# Editing a nanobody against enamine/imine deaminase

Target, enamine/imine deaminase: MSNRINISSGSEWEPKIGYSRAVRIGNQVAVSGTTAPGETLNDQTRAALDTIKAALEEAGASLGDVIRTRMYLRDMSQWEQAALAHGEVFGDIRPATTILEVSSLIDPALLIEIEADAVLS

Starting nanobody binder, numbered sequentially along the chain: QVQLVESGGGLVQAGDSLRLACAASGITSKNYNSGWFRQAPGKEREYIARILGSDGKTYYADSVKGRYTISRDNAKNTAYLQMNSLKPEDTANYYCAARVDSDYGFPGAETVYWGQGTQVTVSS

Computed backbone of the complex, before any changes:
Amino acid sequence: MSNRINISSGSEWEPKIGYSRAVRIGNQVAVSGTTAPGETLNDQTRAALDTIKAALEEAGASLGDVIRTRMYLRDMSQWEQAALAHGEVFGDIRPATTILEVSSLIDPALLIEIEADAVLS
Amino acid sequence: QVQLVESGGGLVQAGDSLRLACAASGITSKNYNSGWFRQAPGKEREYIARILGSDGKTYYADSVKGRYTISRDNAKNTAYLQMNSLKPEDTANYYCAARVDSDYGFPGAETVYWGQGTQVTVSS
């Protein structure tokens, strides 16, 4: 009997580099680092969080189960755009959160990458 | 511009079947994933099923296994959800989703698009 579930995005990269959209073991879920297109940091943050929400749901979890987020920004001077979008989603949940500036993401058009961990009760 | 339009919802009796359709337009990638979610009044949105564009594999939530079947006609860019042996508990607004890989081609770069939903009501 196994309680491990690997949630696939269908991306060809999953088998090539050995990753999953999300992994659940028992009551714990880890969602891979997530980016999204969008014109502004606020737009990209909202879209990435929507993708994370869908992945949690596929694993049988919800945003209310999230205990940890990490936001990796290209430009810390814009941090409020990401923080306010995060706050609209997590205002009542208030996960443990980290915001960092990174030297690069894989493509210059990407302004943010977000990862999340969840624990179901 | 990506648009998803659901159809096929309605009012039915317990034990009936319905077939939902989700017509997608504006998607340039052949290998996008289709999925179905539902939300009953006062409840959180629930994942139902998905079909991968790359190889056609299907996945189902435990709550609907054996009763629901997802399929897709790639020529029409339309996903279907066949729902059999419907129960009053299946009453919900049903949403289709498309997970489209971005041009960046790396992990976590996909976008999820949503339809506006179609109502299914199952009376006892």

All structures and binding outcomes here come from computation, not experiment.

## The binder's CDR3 loop

Introduced into the binder, lysine in place of Arg99 and phenylalanine in place of Gly105 are a large predicted setback for binding. In the starting design, which remains the baseline, Arg99 rests on target Ser9 and forms a salt bridge with target Glu58, while the Gly105 backbone hydrogen-bonds to target Trp13. The variant has no reliable pose, so crowding by the new ring is only a possibility.

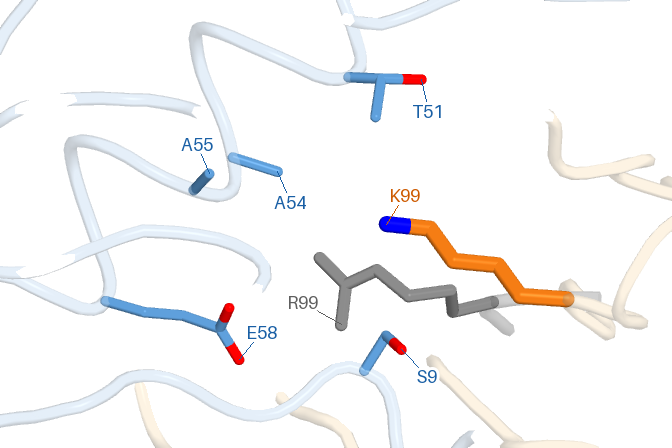
Lysine in place of Arg99 near target Ser9 and Glu58, with the old side chain gray, the new one orange and target residues blue. Only one of the repeated predictions is pictured each time, with dashes for its possible hydrogen bonds; the text follows the consensus of the predictions, so the two can differ.

Against the baseline, leucine in place of Pro107 and asparagine in place of Glu110 are predicted to leave a poorer binder. Binder Pro107 lies against target Trp13, Ile17 and Tyr19, and binder Glu110 pairs with target Arg21, a salt bridge that neutral asparagine cannot form. The variant cannot be placed with confidence and is dropped.

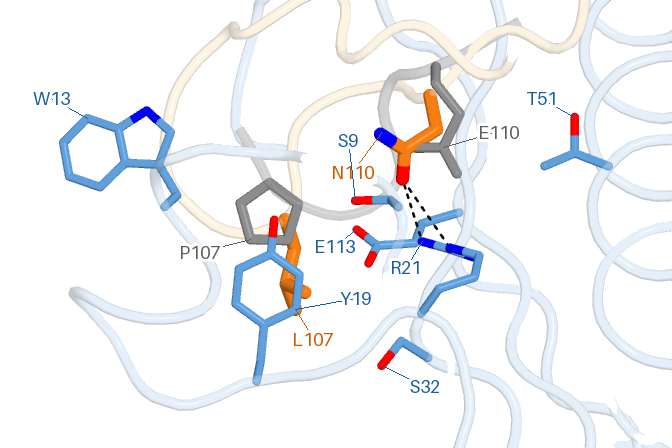
Leucine in place of Pro107 and asparagine in place of Glu110, near target Trp13, Tyr19 and Arg21.

## CDR2 and the middle of CDR3

Glutamine in place of Leu52 and leucine in place of Phe106 make predicted binding essentially no different. Binder Gln52 turns a glancing contact with target Ser8 into a hydrogen bond, while binder Leu106 stays on target Ile106 and trades target Leu110 for Asp107. The effects may be small or may cancel, and neither edit is kept.

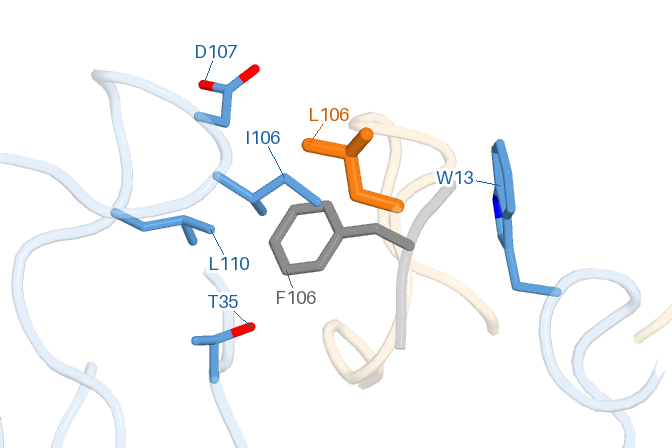
Leucine in place of Phe106, near target Ile106, Asp107 and Leu110.

With tryptophan in place of both Gly108 and Glu110, we'd expect binding to be far weaker than the baseline's. The binder's Gly108 backbone hydrogen-bonds to target Thr35, a close approach that probably leaves no room for a bulky ring. The charge facing target Arg21 also disappears. No dependable pose emerges, and the baseline stands.

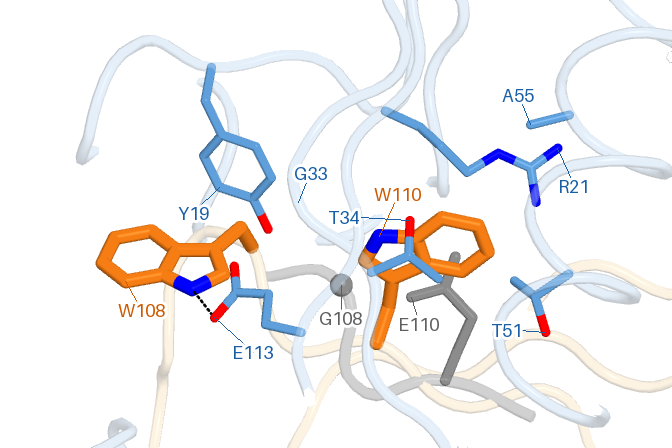
Tryptophan in place of Gly108 and Glu110, near target Tyr19, Arg21 and Gly33.

The variant with aspartate in place of Ser54 and leucine in place of Glu110 is predicted to perform far worse than the baseline. Binder Ser54 only grazes target Gly10, so the lost pairing with target Arg21 is a plausible cause, although the pose is uncertain and neither edit is isolated. Both are discarded.

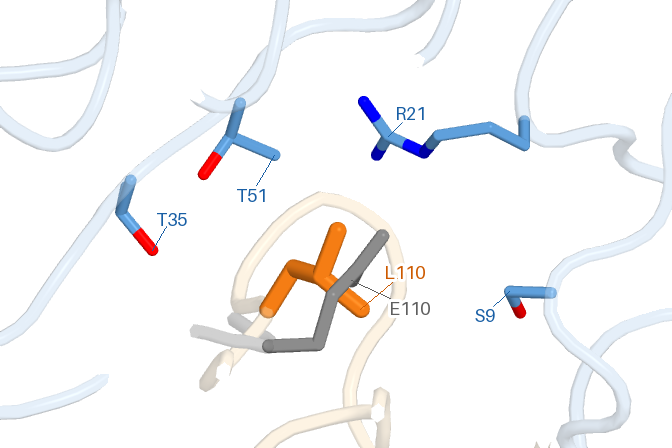
Leucine in place of Glu110, near target Arg21 and Thr51.

Introduced together, tyrosine in place of Leu52 and alanine in place of Ser54 are about neutral for predicted binding. Binder Tyr52 lies against target Ser8 and hydrogen-bonds to its backbone, while Ala54 makes no lasting contact. Losses elsewhere, including the salt bridge from binder Arg50 to target Glu58, may offset the gain. The baseline is unchanged.

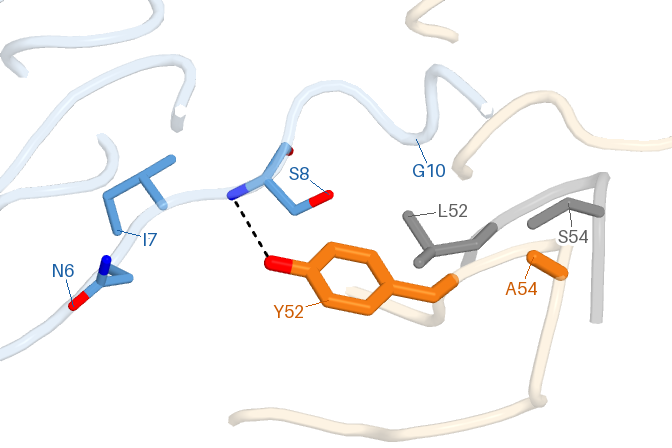
Tyrosine in place of Leu52 and alanine in place of Ser54, near target Ser8 and Gly10.

Against the baseline, tyrosine in place of both Leu52 and Phe106 is predicted to give a better binder. Tyr52 again engages target Ser8. Binder Tyr106 keeps an aromatic ring on the target's hydrophobic Ile106 and Leu110 and also reaches its Asp107, a polar neighbour that may suit the hydroxyl. The pair becomes the baseline.

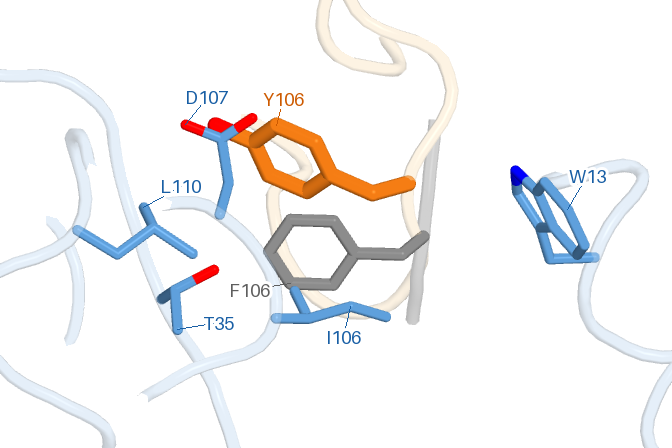
Tyrosine in place of Phe106, near target Ile106, Asp107 and Leu110.

## Around target Glu58, Ser8 and Tyr19

Tyrosine in place of Arg99 and threonine in place of Ser102 make predicted binding stronger. Binder Arg99 pairs with target Glu58 but also sits near the like charge of target Arg21. Uncharged tyrosine hydrogen-bonds to that glutamate, plausibly relieving the repulsion. Binder Thr102, with its extra methyl group, gains contact with target Pro37. Both edits are carried forward.

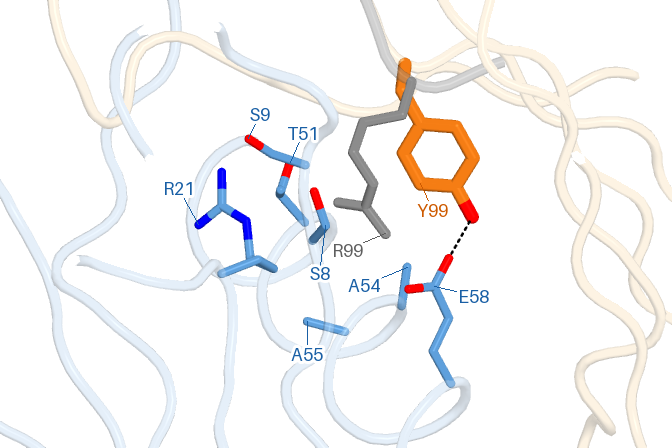
Tyrosine in place of Arg99, near target Arg21 and Glu58.

For lysine in place of Arg50, glycine in place of Asp103 and valine in place of Pro107, we'd expect stronger binding than the baseline's. Binder Lys50 preserves the salt bridge with target Glu58 and adds a hydrogen bond to the target's Ser8 backbone, which may help. Binder position 103 has no stable contact before or after, and Val107 keeps only target Tyr19 among proline's partners. All three edits join the baseline.

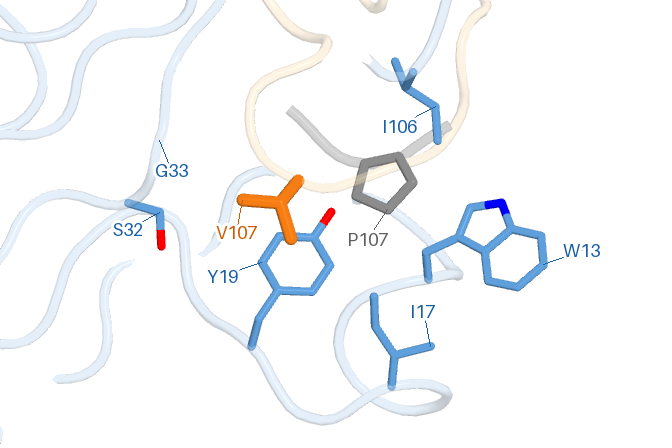
Valine in place of Pro107, near target Trp13, Ile17 and Tyr19.

The variant with proline in place of Tyr52 and phenylalanine in place of both Tyr106 and Tyr113 performs worse than the baseline in the predictions. Proline gives up tyrosine's hold on target Ser8, Ser9 and Gly10, a likely cost. Binder Phe106 retains the existing contacts and adds target Ile17, while binder position 113 loses only a faint touch on target Pro37. None is kept.

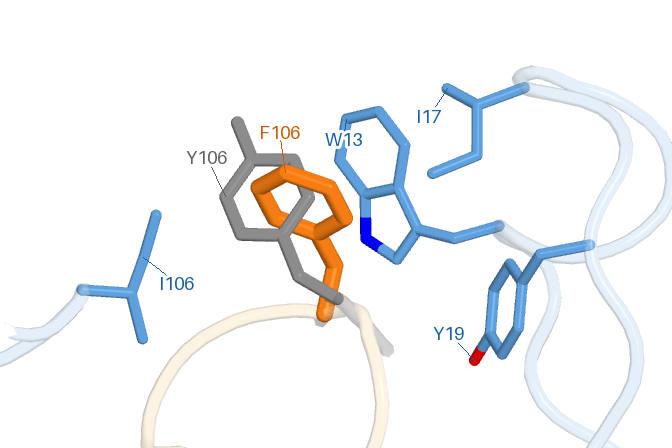
Phenylalanine in place of Tyr106, near target Trp13, Ile17 and Ile106.

## The target helix at Asp50 and Thr51

In this binder, arginine in place of Asn33 and leucine in place of Val112 are a large setback for computed binding. Arg33 still touches target Ser9 but lacks asparagine's hydrogen bond to its backbone. Leu112 stays on target Asp50 but loses valine's packing and backbone hydrogen bond with target Thr51. The longer side chains may fit poorly, and both are dropped.

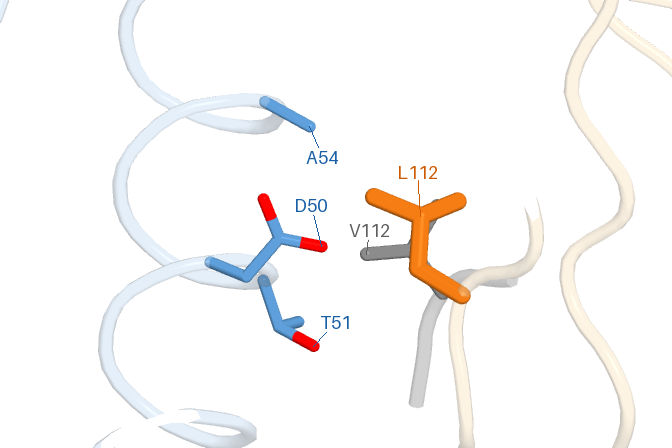
Leucine in place of Val112, near target Asp50, Thr51 and Ala54.

Valine in place of Glu110 and glutamate in place of Thr111 are predicted to leave a far poorer binder than the baseline. The salt bridge to target Arg21 vanishes, as do threonine's hydrogen bond to target Thr51 and its contact with target Ala36. An acid one position along apparently cannot stand in for binder Glu110. The baseline holds.

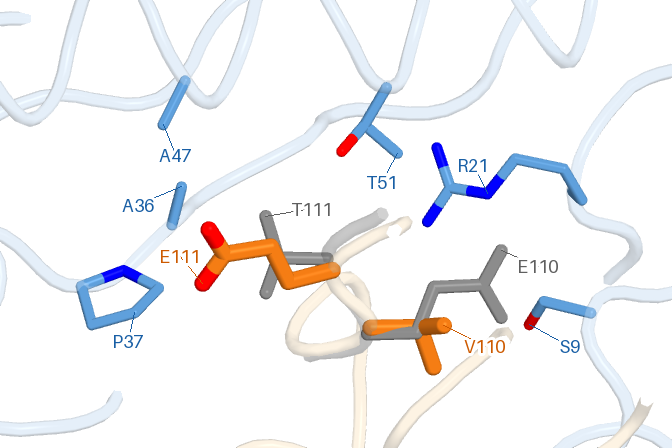
Valine in place of Glu110 and glutamate in place of Thr111, near target Arg21, Pro37 and Thr51.

## CDR3 along target Pro37 and neighbouring surfaces

Histidine in place of Gly103 and glycine in place of Tyr104 make modelled binding stronger. The binder gives up tyrosine's contacts with target Asp107 and Leu110, but its previously idle position 103 now rests on target Pro37 and Leu110. A ring may sit better there, perhaps helped by the flexible glycine next door. This variant becomes the baseline.

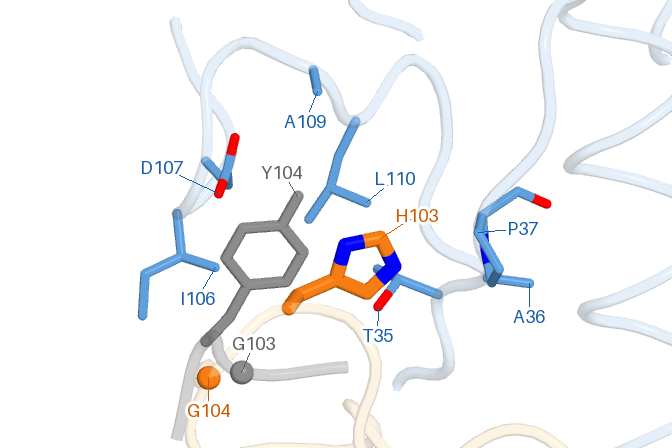
Histidine in place of Gly103 and glycine in place of Tyr104, near target Pro37, Asp107 and Leu110.

With arginine in place of Thr102 and tyrosine in place of Val107, we'd expect weaker binding than the baseline's. Arg102 gains a hydrogen bond to target Thr35, and Tyr107 spreads onto target Ile17 and Ile106, although binder His103 leaves target Leu110. The contacts do not readily explain the decline. Neither edit is retained.

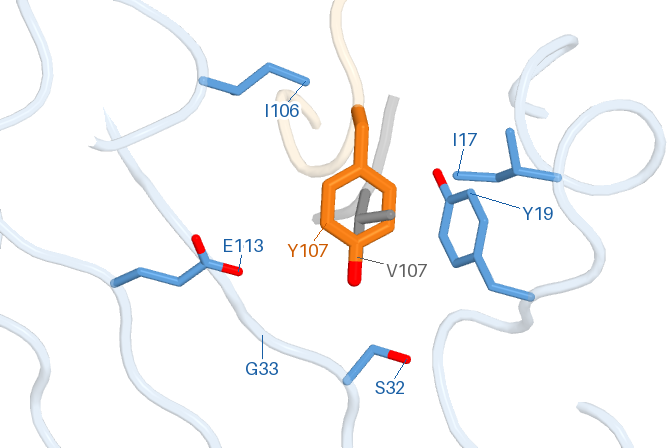
Tyrosine in place of Val107, near target Ile17, Tyr19 and Ile106.

The variant with serine in place of His103 and proline in place of Val112 is computed to perform worse than the baseline. Small serine loses the ring's contacts with target Pro37 and Leu110. Proline, which lacks an amide hydrogen, loses the backbone hydrogen bond to target Thr51 and also leaves target Asp50. Either edit could be responsible, and both are discarded.

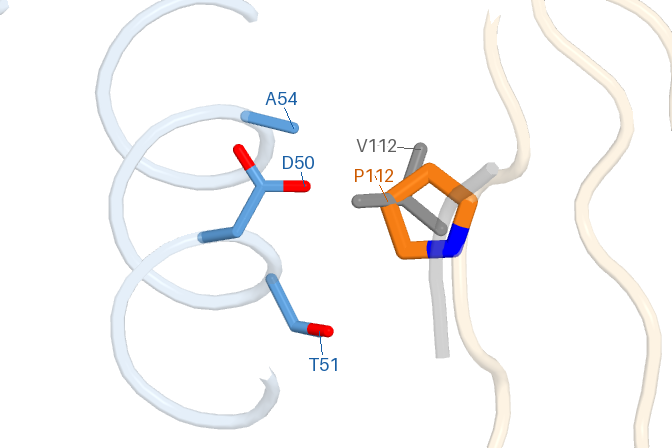
Proline in place of Val112, near target Asp50 and Thr51.

Introduced into the baseline, threonine in place of Ser54 and tryptophan in place of Tyr106 are a large predicted setback. Binder position 54 still only brushes target Gly10. Tryptophan keeps target Ile106 but loses target Trp13 and Ile17 and the backbone hydrogen bond to target Tyr19, suggesting that the double ring is too large. The variant is set aside.

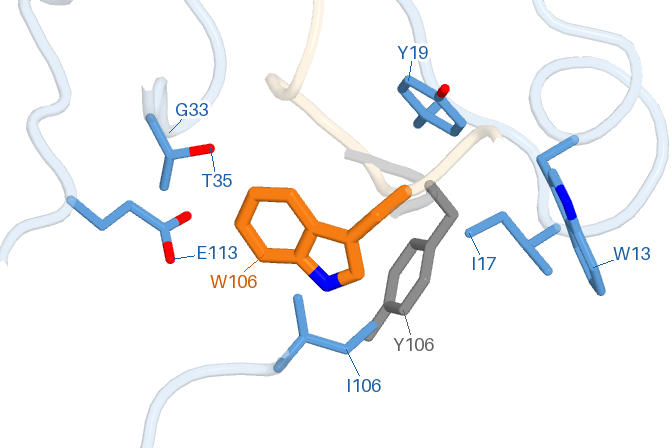
Tryptophan in place of Tyr106, near target Trp13, Ile17, Tyr19 and Ile106.

Against the baseline, isoleucine in place of Gly108 and lysine in place of Thr111 are predicted to leave a far poorer binder. In the baseline, Gly108 bonds through its backbone to target Thr35, and Thr111 rests on target Pro37. A branched side chain may block glycine's close approach, but no trustworthy pose confirms this. Neither edit is kept.

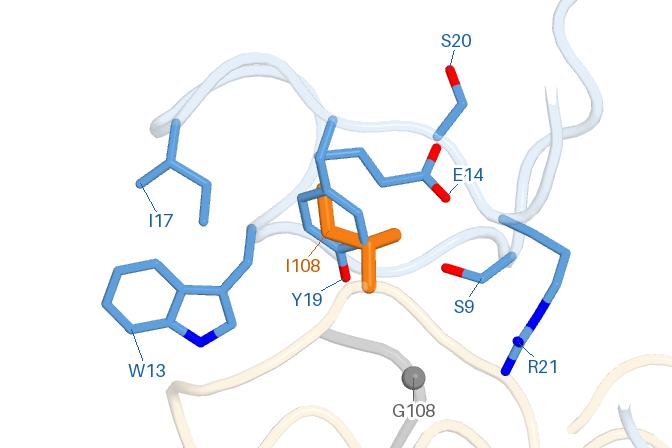
Isoleucine in place of Gly108, laid onto the baseline's pose, near target Trp13, Tyr19 and Arg21.

## The whole interface

The best design overall: QVQLVESGGGLVQAGDSLRLACAASGITSKNYNSGWFRQAPGKEREYIAKIYGSDGKTYYADSVKGRYTISRDNAKNTAYLQMNSLKPEDTANYYCAAYVDTHGGYVGAETVYWGQGTQVTVSS

It carries Lys50, Tyr52, Tyr99, Thr102, His103, Gly104, Tyr106 and Val107. Its interface is confidently modelled, and its predicted binding is far better than the starting design's.

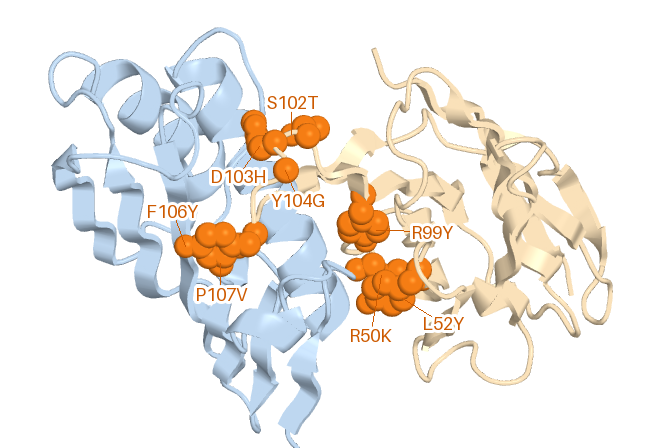
The final complex, with the target pale blue, the binder pale orange and side chains that differ from the start as orange spheres.

Because edits come in groups, preferences at single positions are inferences. The predictions favor a binder that keeps Gly108 against target Thr35, Glu110 paired with target Arg21, and compact Val112 on target Asp50 and Thr51. They favor binder Asn33, Lys50 and Tyr52 as hydrogen-bond partners for the target backbone at Ser8 and Ser9, with that lysine and the binder's neutral Tyr99 engaging target Glu58.

On the nonpolar surfaces, they favor moderate size: binder Thr102, His103 and Thr111 around target Pro37, binder Tyr106 against target Trp13, Ile17 and Ile106, and binder Val107 on target Tyr19. The binder edits they disfavor are bulk at 105 or 108, tryptophan at 106, leucine or proline at 112, and removal of the acid at 110. Larger side chains that add contacts do not necessarily improve predicted binding.